User: The target is restriction endonuclease fold toxin 7 from Xanthomonadales: MRKVANIGDKVAVQMGSGKTRFPDGIIESISLSEVKNVSRQGLTSQIRDYLQFSRDNNLRFDLYTNDDTKISGPLQAIIDAGDINHVRLPMN

The starting design is an antibody Fv: VH: EVQLVQSGAEVKKPGESLKISCKGSGYSFEFAFIGWVRQMPGKGLEWMGDIFFKSGKTYYSEKFKVQVTISADKSISTAYLQWSSLKASDTAMYYCARAQWMKSRSFVYWGQGTLVTVSS VL: DIVMTQTPLSLSVTPGQPASISCRSSQSLQRSENLNLLHWYLQKPGQSPQLLIYEGSKLYEGVPDRFSGSGSGTDFTLKISRVEAEDVGVYYCMQTVQLLQTFGQGTKVEIK

How does it sit?

Advisor: The structures and outcomes here are all computed, not measured in a lab. With each chain numbered sequentially, heavy F31 and F52 lie against the target helix spanning R48 to D56. Heavy W101 and M102 make backbone hydrogen bonds with target G82, while the light chain reaches target S29, I30 and N58.

User: What about heavy F to E at position 31 with Q to A at 100?

Advisor: Heavy F31 rests on target R48, L51 and I78, and heavy Q100 on target G82. Predicted affinity falls sharply. The candidate cannot be placed reliably, but a charge may be poorly suited to that hydrophobic patch.

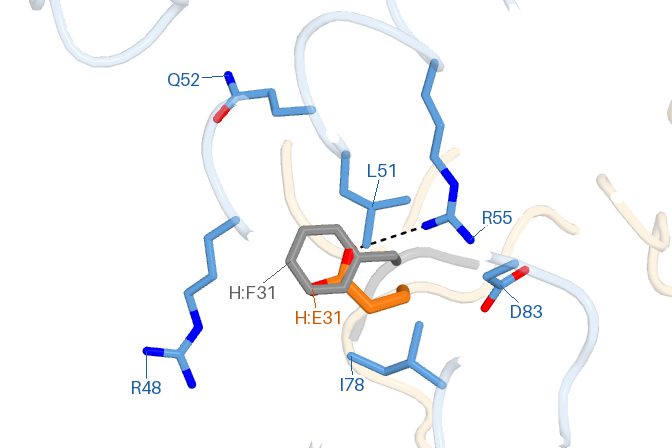
Heavy F to E at 31 (old side chain gray, new orange), with target R48, L51 and I78 in blue. Each close-up shows one of several predicted models, with close polar atoms joined by dashes; a bond that most other predictions lack is treated as absent in the text.

User: And heavy R to L at 98 with M to V at 102?

Advisor: Heavy R98 forms a salt bridge with target D83, and heavy M102 meets target G82. The pair is predicted to weaken binding. Its geometry is uncertain, though losing the bridge is a plausible cause.

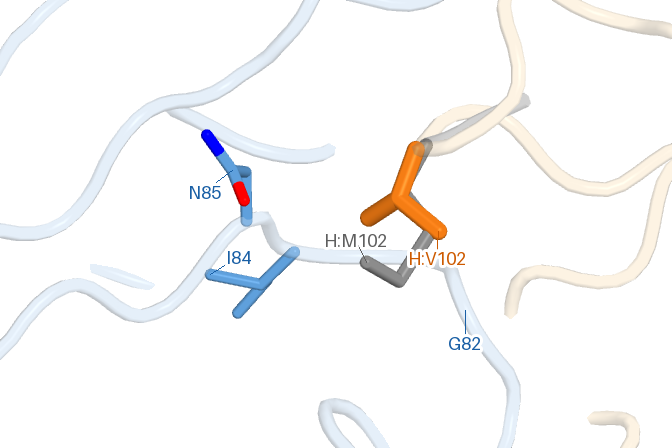
Heavy M to V at 102, with target G82, I84 and N85.

User: Heavy F to Y at 52 with R to G at 105?

Advisor: Heavy F52 lies against target Q52 and R55; heavy R105 hydrogen-bonds to target N58. There is a large predicted loss, with no dependable structure. The added hydroxyl may fit badly, or glycine may loosen the loop.

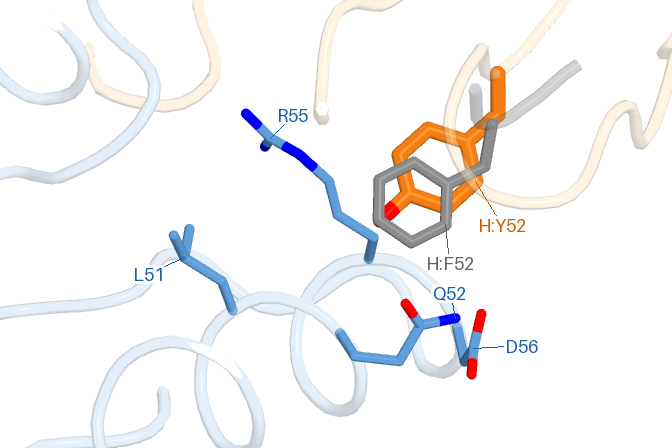
Heavy F to Y at 52, with target Q52 and R55.

User: Heavy M to V at 102 with R to Q at 105?

Advisor: The original residues contact target G82 and N58, respectively. This is expected to be a weaker binder. Its placement is unresolved, but glutamine may lack arginine's reach.

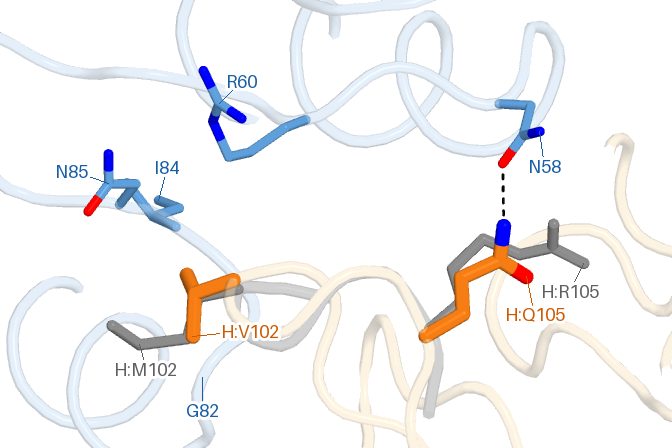
Heavy M to V at 102 and R to Q at 105, with target N58 and G82.

User: What does heavy S to N at 55 do?

Advisor: Heavy S55 only grazes target Q52. Predicted affinity is about unchanged. Asparagine brushes target Q52 and D56, probably too lightly to matter, and the starting design remains the baseline.

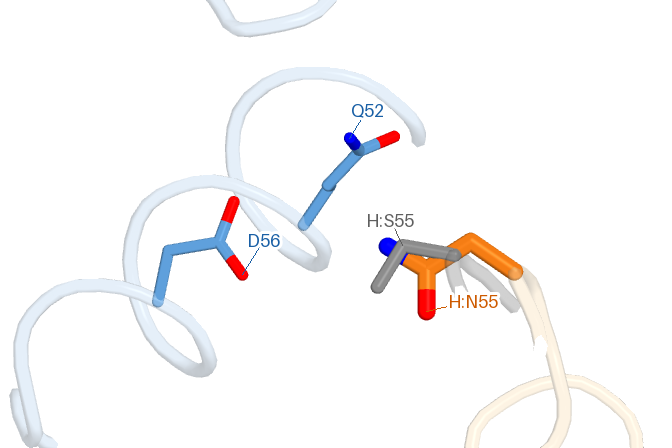
Heavy S to N at 55, with target Q52 and D56.

User: Heavy M to V at 102 with light R to V at 31?

Advisor: Heavy M102 sits on target G82; light R31 touches target I30 and hydrogen-bonds to the backbone of target S29. Predicted affinity rises, making this the baseline. Heavy V102 keeps the backbone bond and adds packing against target I84 and N85, while light V31 retains only target I30. Heavy W101 loses its bond to target L59. Since heavy V102 also appears in two predicted losses, the light substitution or the combination may be responsible, perhaps because valine suits a nonpolar neighbor.

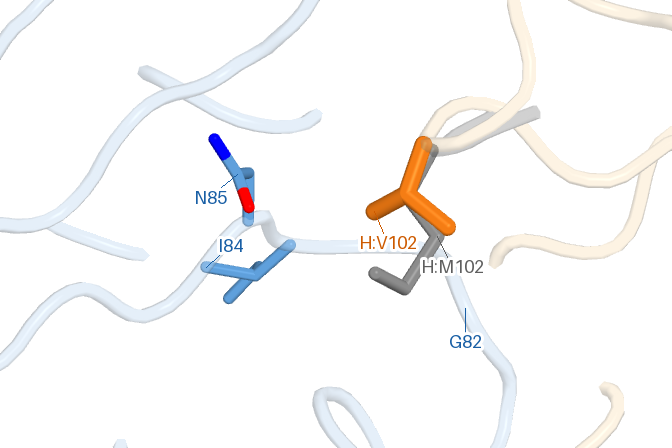
Heavy M to V at 102, with target G82, I84 and N85.

User: Heavy Y to N at 27 with Q to N at 100?

Advisor: Heavy Y27 lies over target D80 and A81. Heavy Q100 touches target G82 and, in this baseline, bonds to the backbone of target A81. The result is a predicted gain, and both substitutions carry forward. Heavy N27 adds a hydrogen bond to the backbone of target D80, while heavy N100 keeps just the packing. The shorter side chains may fit better, even though light T96 loses a bond to target N58.

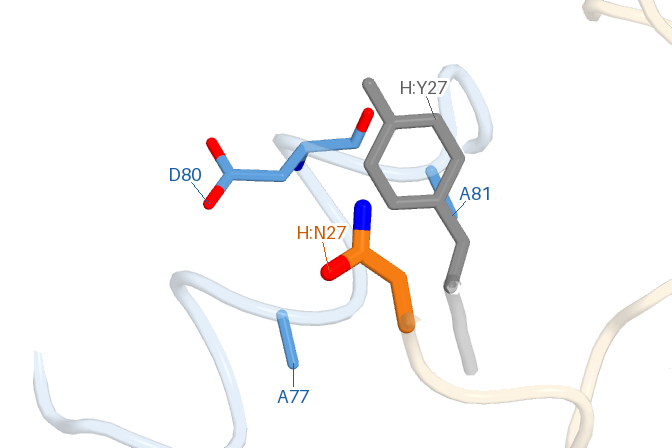
Heavy Y to N at 27, with target D80 and A81.

User: How about heavy F to M at 33 with Y to W at 59?

Advisor: Heavy F33 leans on target R55, and heavy Y59 skims target R55 and D56. Predicted affinity holds level, so the baseline stays. Both replacements make similar contacts, and a new salt bridge between heavy K57 and target D56 brings no evident benefit.

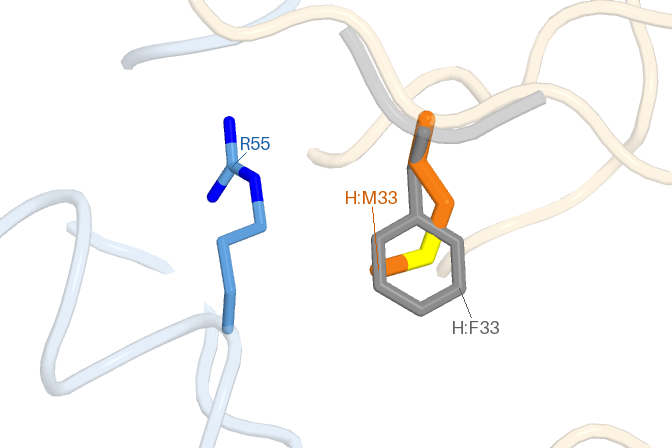
Heavy F to M at 33, with target R55.

User: Heavy S to R at 28 with Y to H at 59?

Advisor: Heavy S28 sits against target A77 and I78; heavy Y59 lightly contacts target R55 and D56. This is predicted to destabilize the complex. Heavy R28 reaches target P74 but also nears target R48, suggesting repulsion, and heavy H59 has no lasting contact.

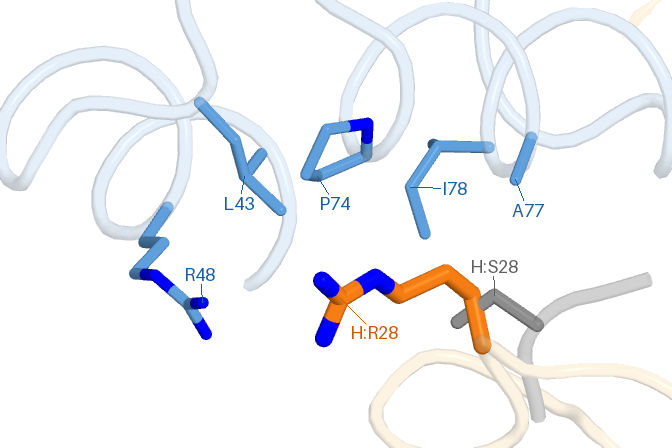
Heavy S to R at 28, with target R48, P74, A77 and I78.

User: Heavy N to H at 27 with N to T at 100?

Advisor: Heavy N27 engages target D80 and A81, and heavy N100 meets target G82. Predicted affinity falls. The same contacts persist, so they do not explain the loss.

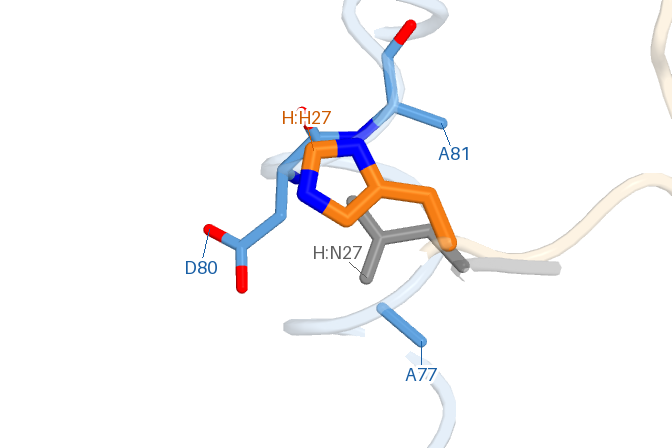
Heavy N to H at 27, with target D80 and A81.

User: What about heavy K to Y at 54?

Advisor: Heavy K54 sits near target R48, also positively charged. The substitution is predicted to strengthen binding and joins the baseline. Tyrosine rests against the arginine, probably replacing repulsion with a favorable aromatic contact. Nearby, heavy F31 gains contact with target L43, heavy F52 reaches target L51, and heavy S55 hydrogen-bonds to target Q52.

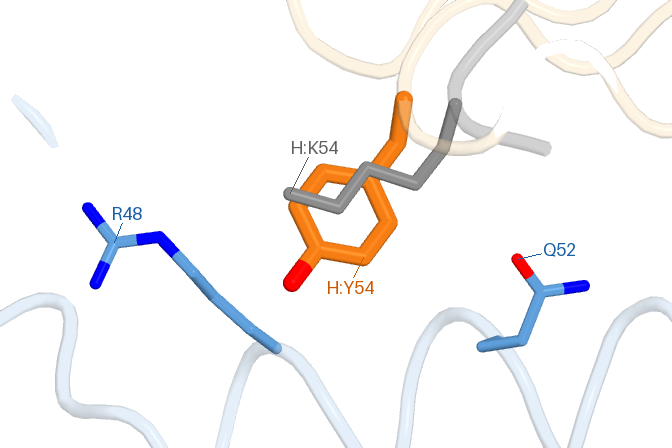
Heavy K to Y at 54, with target R48 and Q52.

User: Heavy N to M at 27 with F to V at 31?

Advisor: Heavy N27 now touches only target A81; heavy F31 covers target L43, R48, L51 and I78. Predicted binding is similar, and the baseline stands. Methionine keeps target A81, while valine meets target L51, I78 and D83, perhaps preserving enough hydrophobic packing.

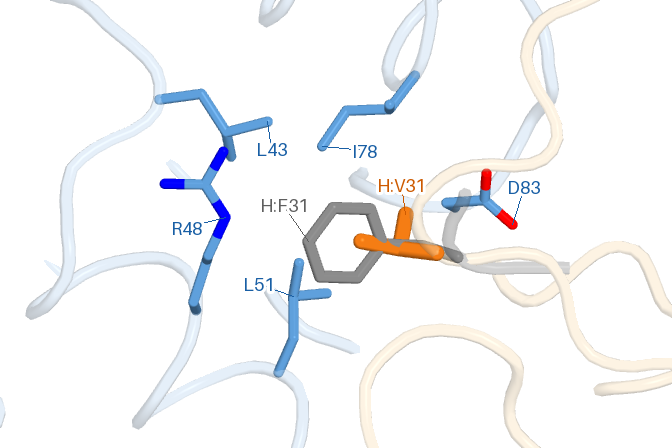
Heavy F to V at 31, with target L51, I78 and D83.

User: And heavy N to S at 27 alone?

Advisor: Heavy N27 rests on target A81. Predicted affinity hardly moves, so asparagine stays. Serine makes only glancing contact, suggesting that this packing contributes little here.

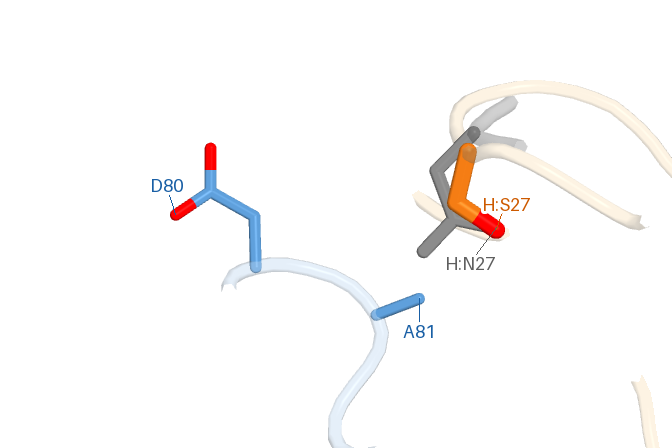
Heavy N to S at 27, with target D80 and A81.

User: Heavy S to L at 55 with R to K at 105?

Advisor: The old residues hydrogen-bond to target Q52 and N58, respectively. The candidate is expected to bind about as well as the baseline, which is kept. Lysine preserves its bond, and leucine's packing against target Q52 may offset the bond that serine made.

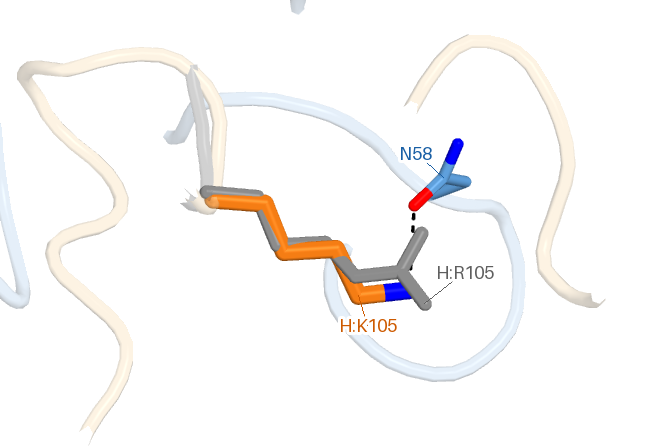
Heavy R to K at 105, with target N58.

User: What does heavy E to K at 30 do?

Advisor: Heavy E30, salt-bridged to target R48 in the starting design, now just grazes target L43 and R48. There is no clear predicted change, and glutamate stays. Lysine finds no stable partner, while heavy Y54 gains a hydrogen bond to target R48. The position seems peripheral in this baseline.

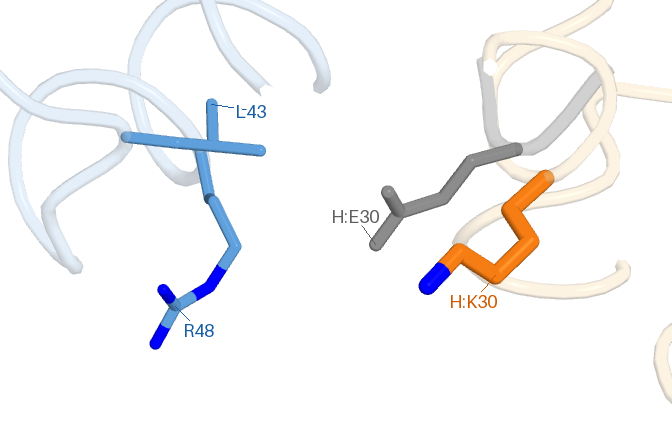
Heavy E to K at 30, with target L43 and R48.

User: Heavy F to Y at 31 with F to V at 33?

Advisor: Heavy F31 contacts target L43, R48, L51 and I78, and heavy F33 supports target R55. The pair brings a predicted loss. Tyrosine hydrogen-bonds to target R48, but valine scarcely reaches target R55, and heavy F52 and Y54 lose packing along the helix. New polar contacts apparently fail to compensate.

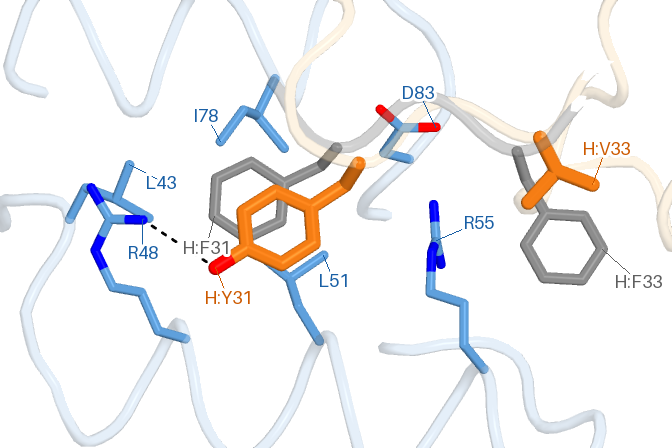
Heavy F to Y at 31 and F to V at 33, with target R48, L51, R55 and I78.

User: Heavy F to W at 52 with light T to N at 96?

Advisor: Heavy F52 lies against target L51, Q52 and R55; light T96 bonds through its backbone to target N58. This is expected to be a weaker binder. Tryptophan keeps those neighbors, but light N96 disengages, and heavy F33, Y54 and S55 lose helix contacts. The larger ring may displace them, though neither substitution is isolated.

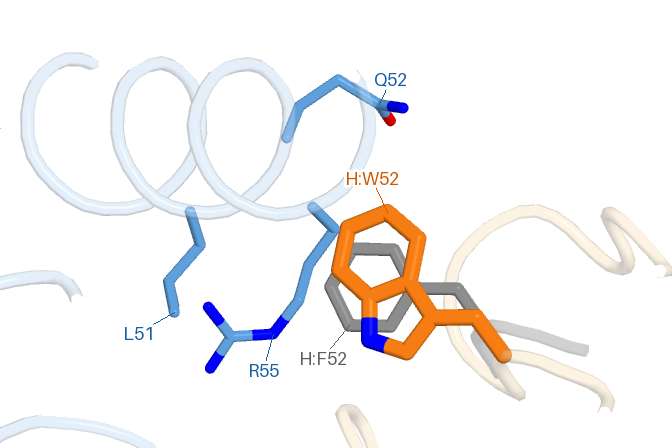
Heavy F to W at 52, with target L51, Q52 and R55.

User: Which design ranks highest, and what does this target want?

Advisor: The best combines heavy N27, Y54, N100 and V102 with light V31, and is predicted to bind far more strongly than the start: VH: EVQLVQSGAEVKKPGESLKISCKGSGNSFEFAFIGWVRQMPGKGLEWMGDIFFYSGKTYYSEKFKVQVTISADKSISTAYLQWSSLKASDTAMYYCARANWVKSRSFVYWGQGTLVTVSS VL: DIVMTQTPLSLSVTPGQPASISCRSSQSLQVSENLNLLHWYLQKPGQSPQLLIYEGSKLYEGVPDRFSGSGSGTDFTLKISRVEAEDVGVYYCMQTVQLLQTFGQGTKVEIK

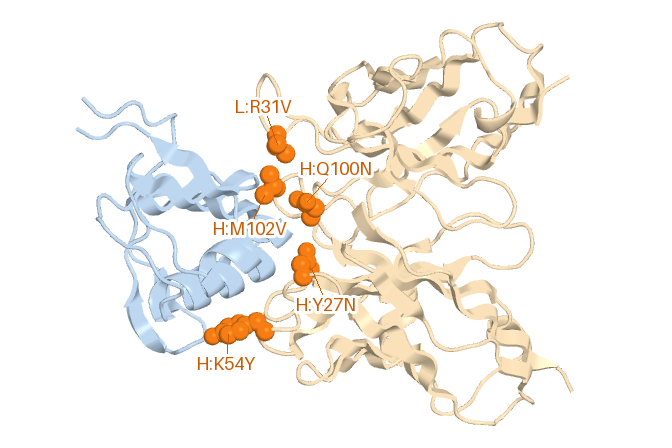
The final complex, with the target pale blue, the binder pale orange and side chains that differ from the start as orange spheres.

Along the target helix from R48 to D56, the predictions favor nonpolar side chains at heavy 31 and 33, phenylalanine at heavy 52 and tyrosine at heavy 54, the only substitution with a predicted gain in isolation. Around target G82 and D83, they favor the salt bridge from heavy R98 and backbone bonds from heavy W101 and V102, with asparagine at heavy 100. Target N58 appears to suit a long, basic hydrogen-bond donor at heavy 105, and target I30 a small hydrophobe at light 31. Heavy 30 and 55 tolerate variety, as does heavy 27 to a degree.

The predictions disfavor positive charge near target R48 at heavy 54 and probably heavy 28. Paired substitutions also suggest, less certainly, avoiding a charge or hydroxyl at heavy 31, a larger side chain at heavy 52, and loss of the basic residues at heavy 98 and 105.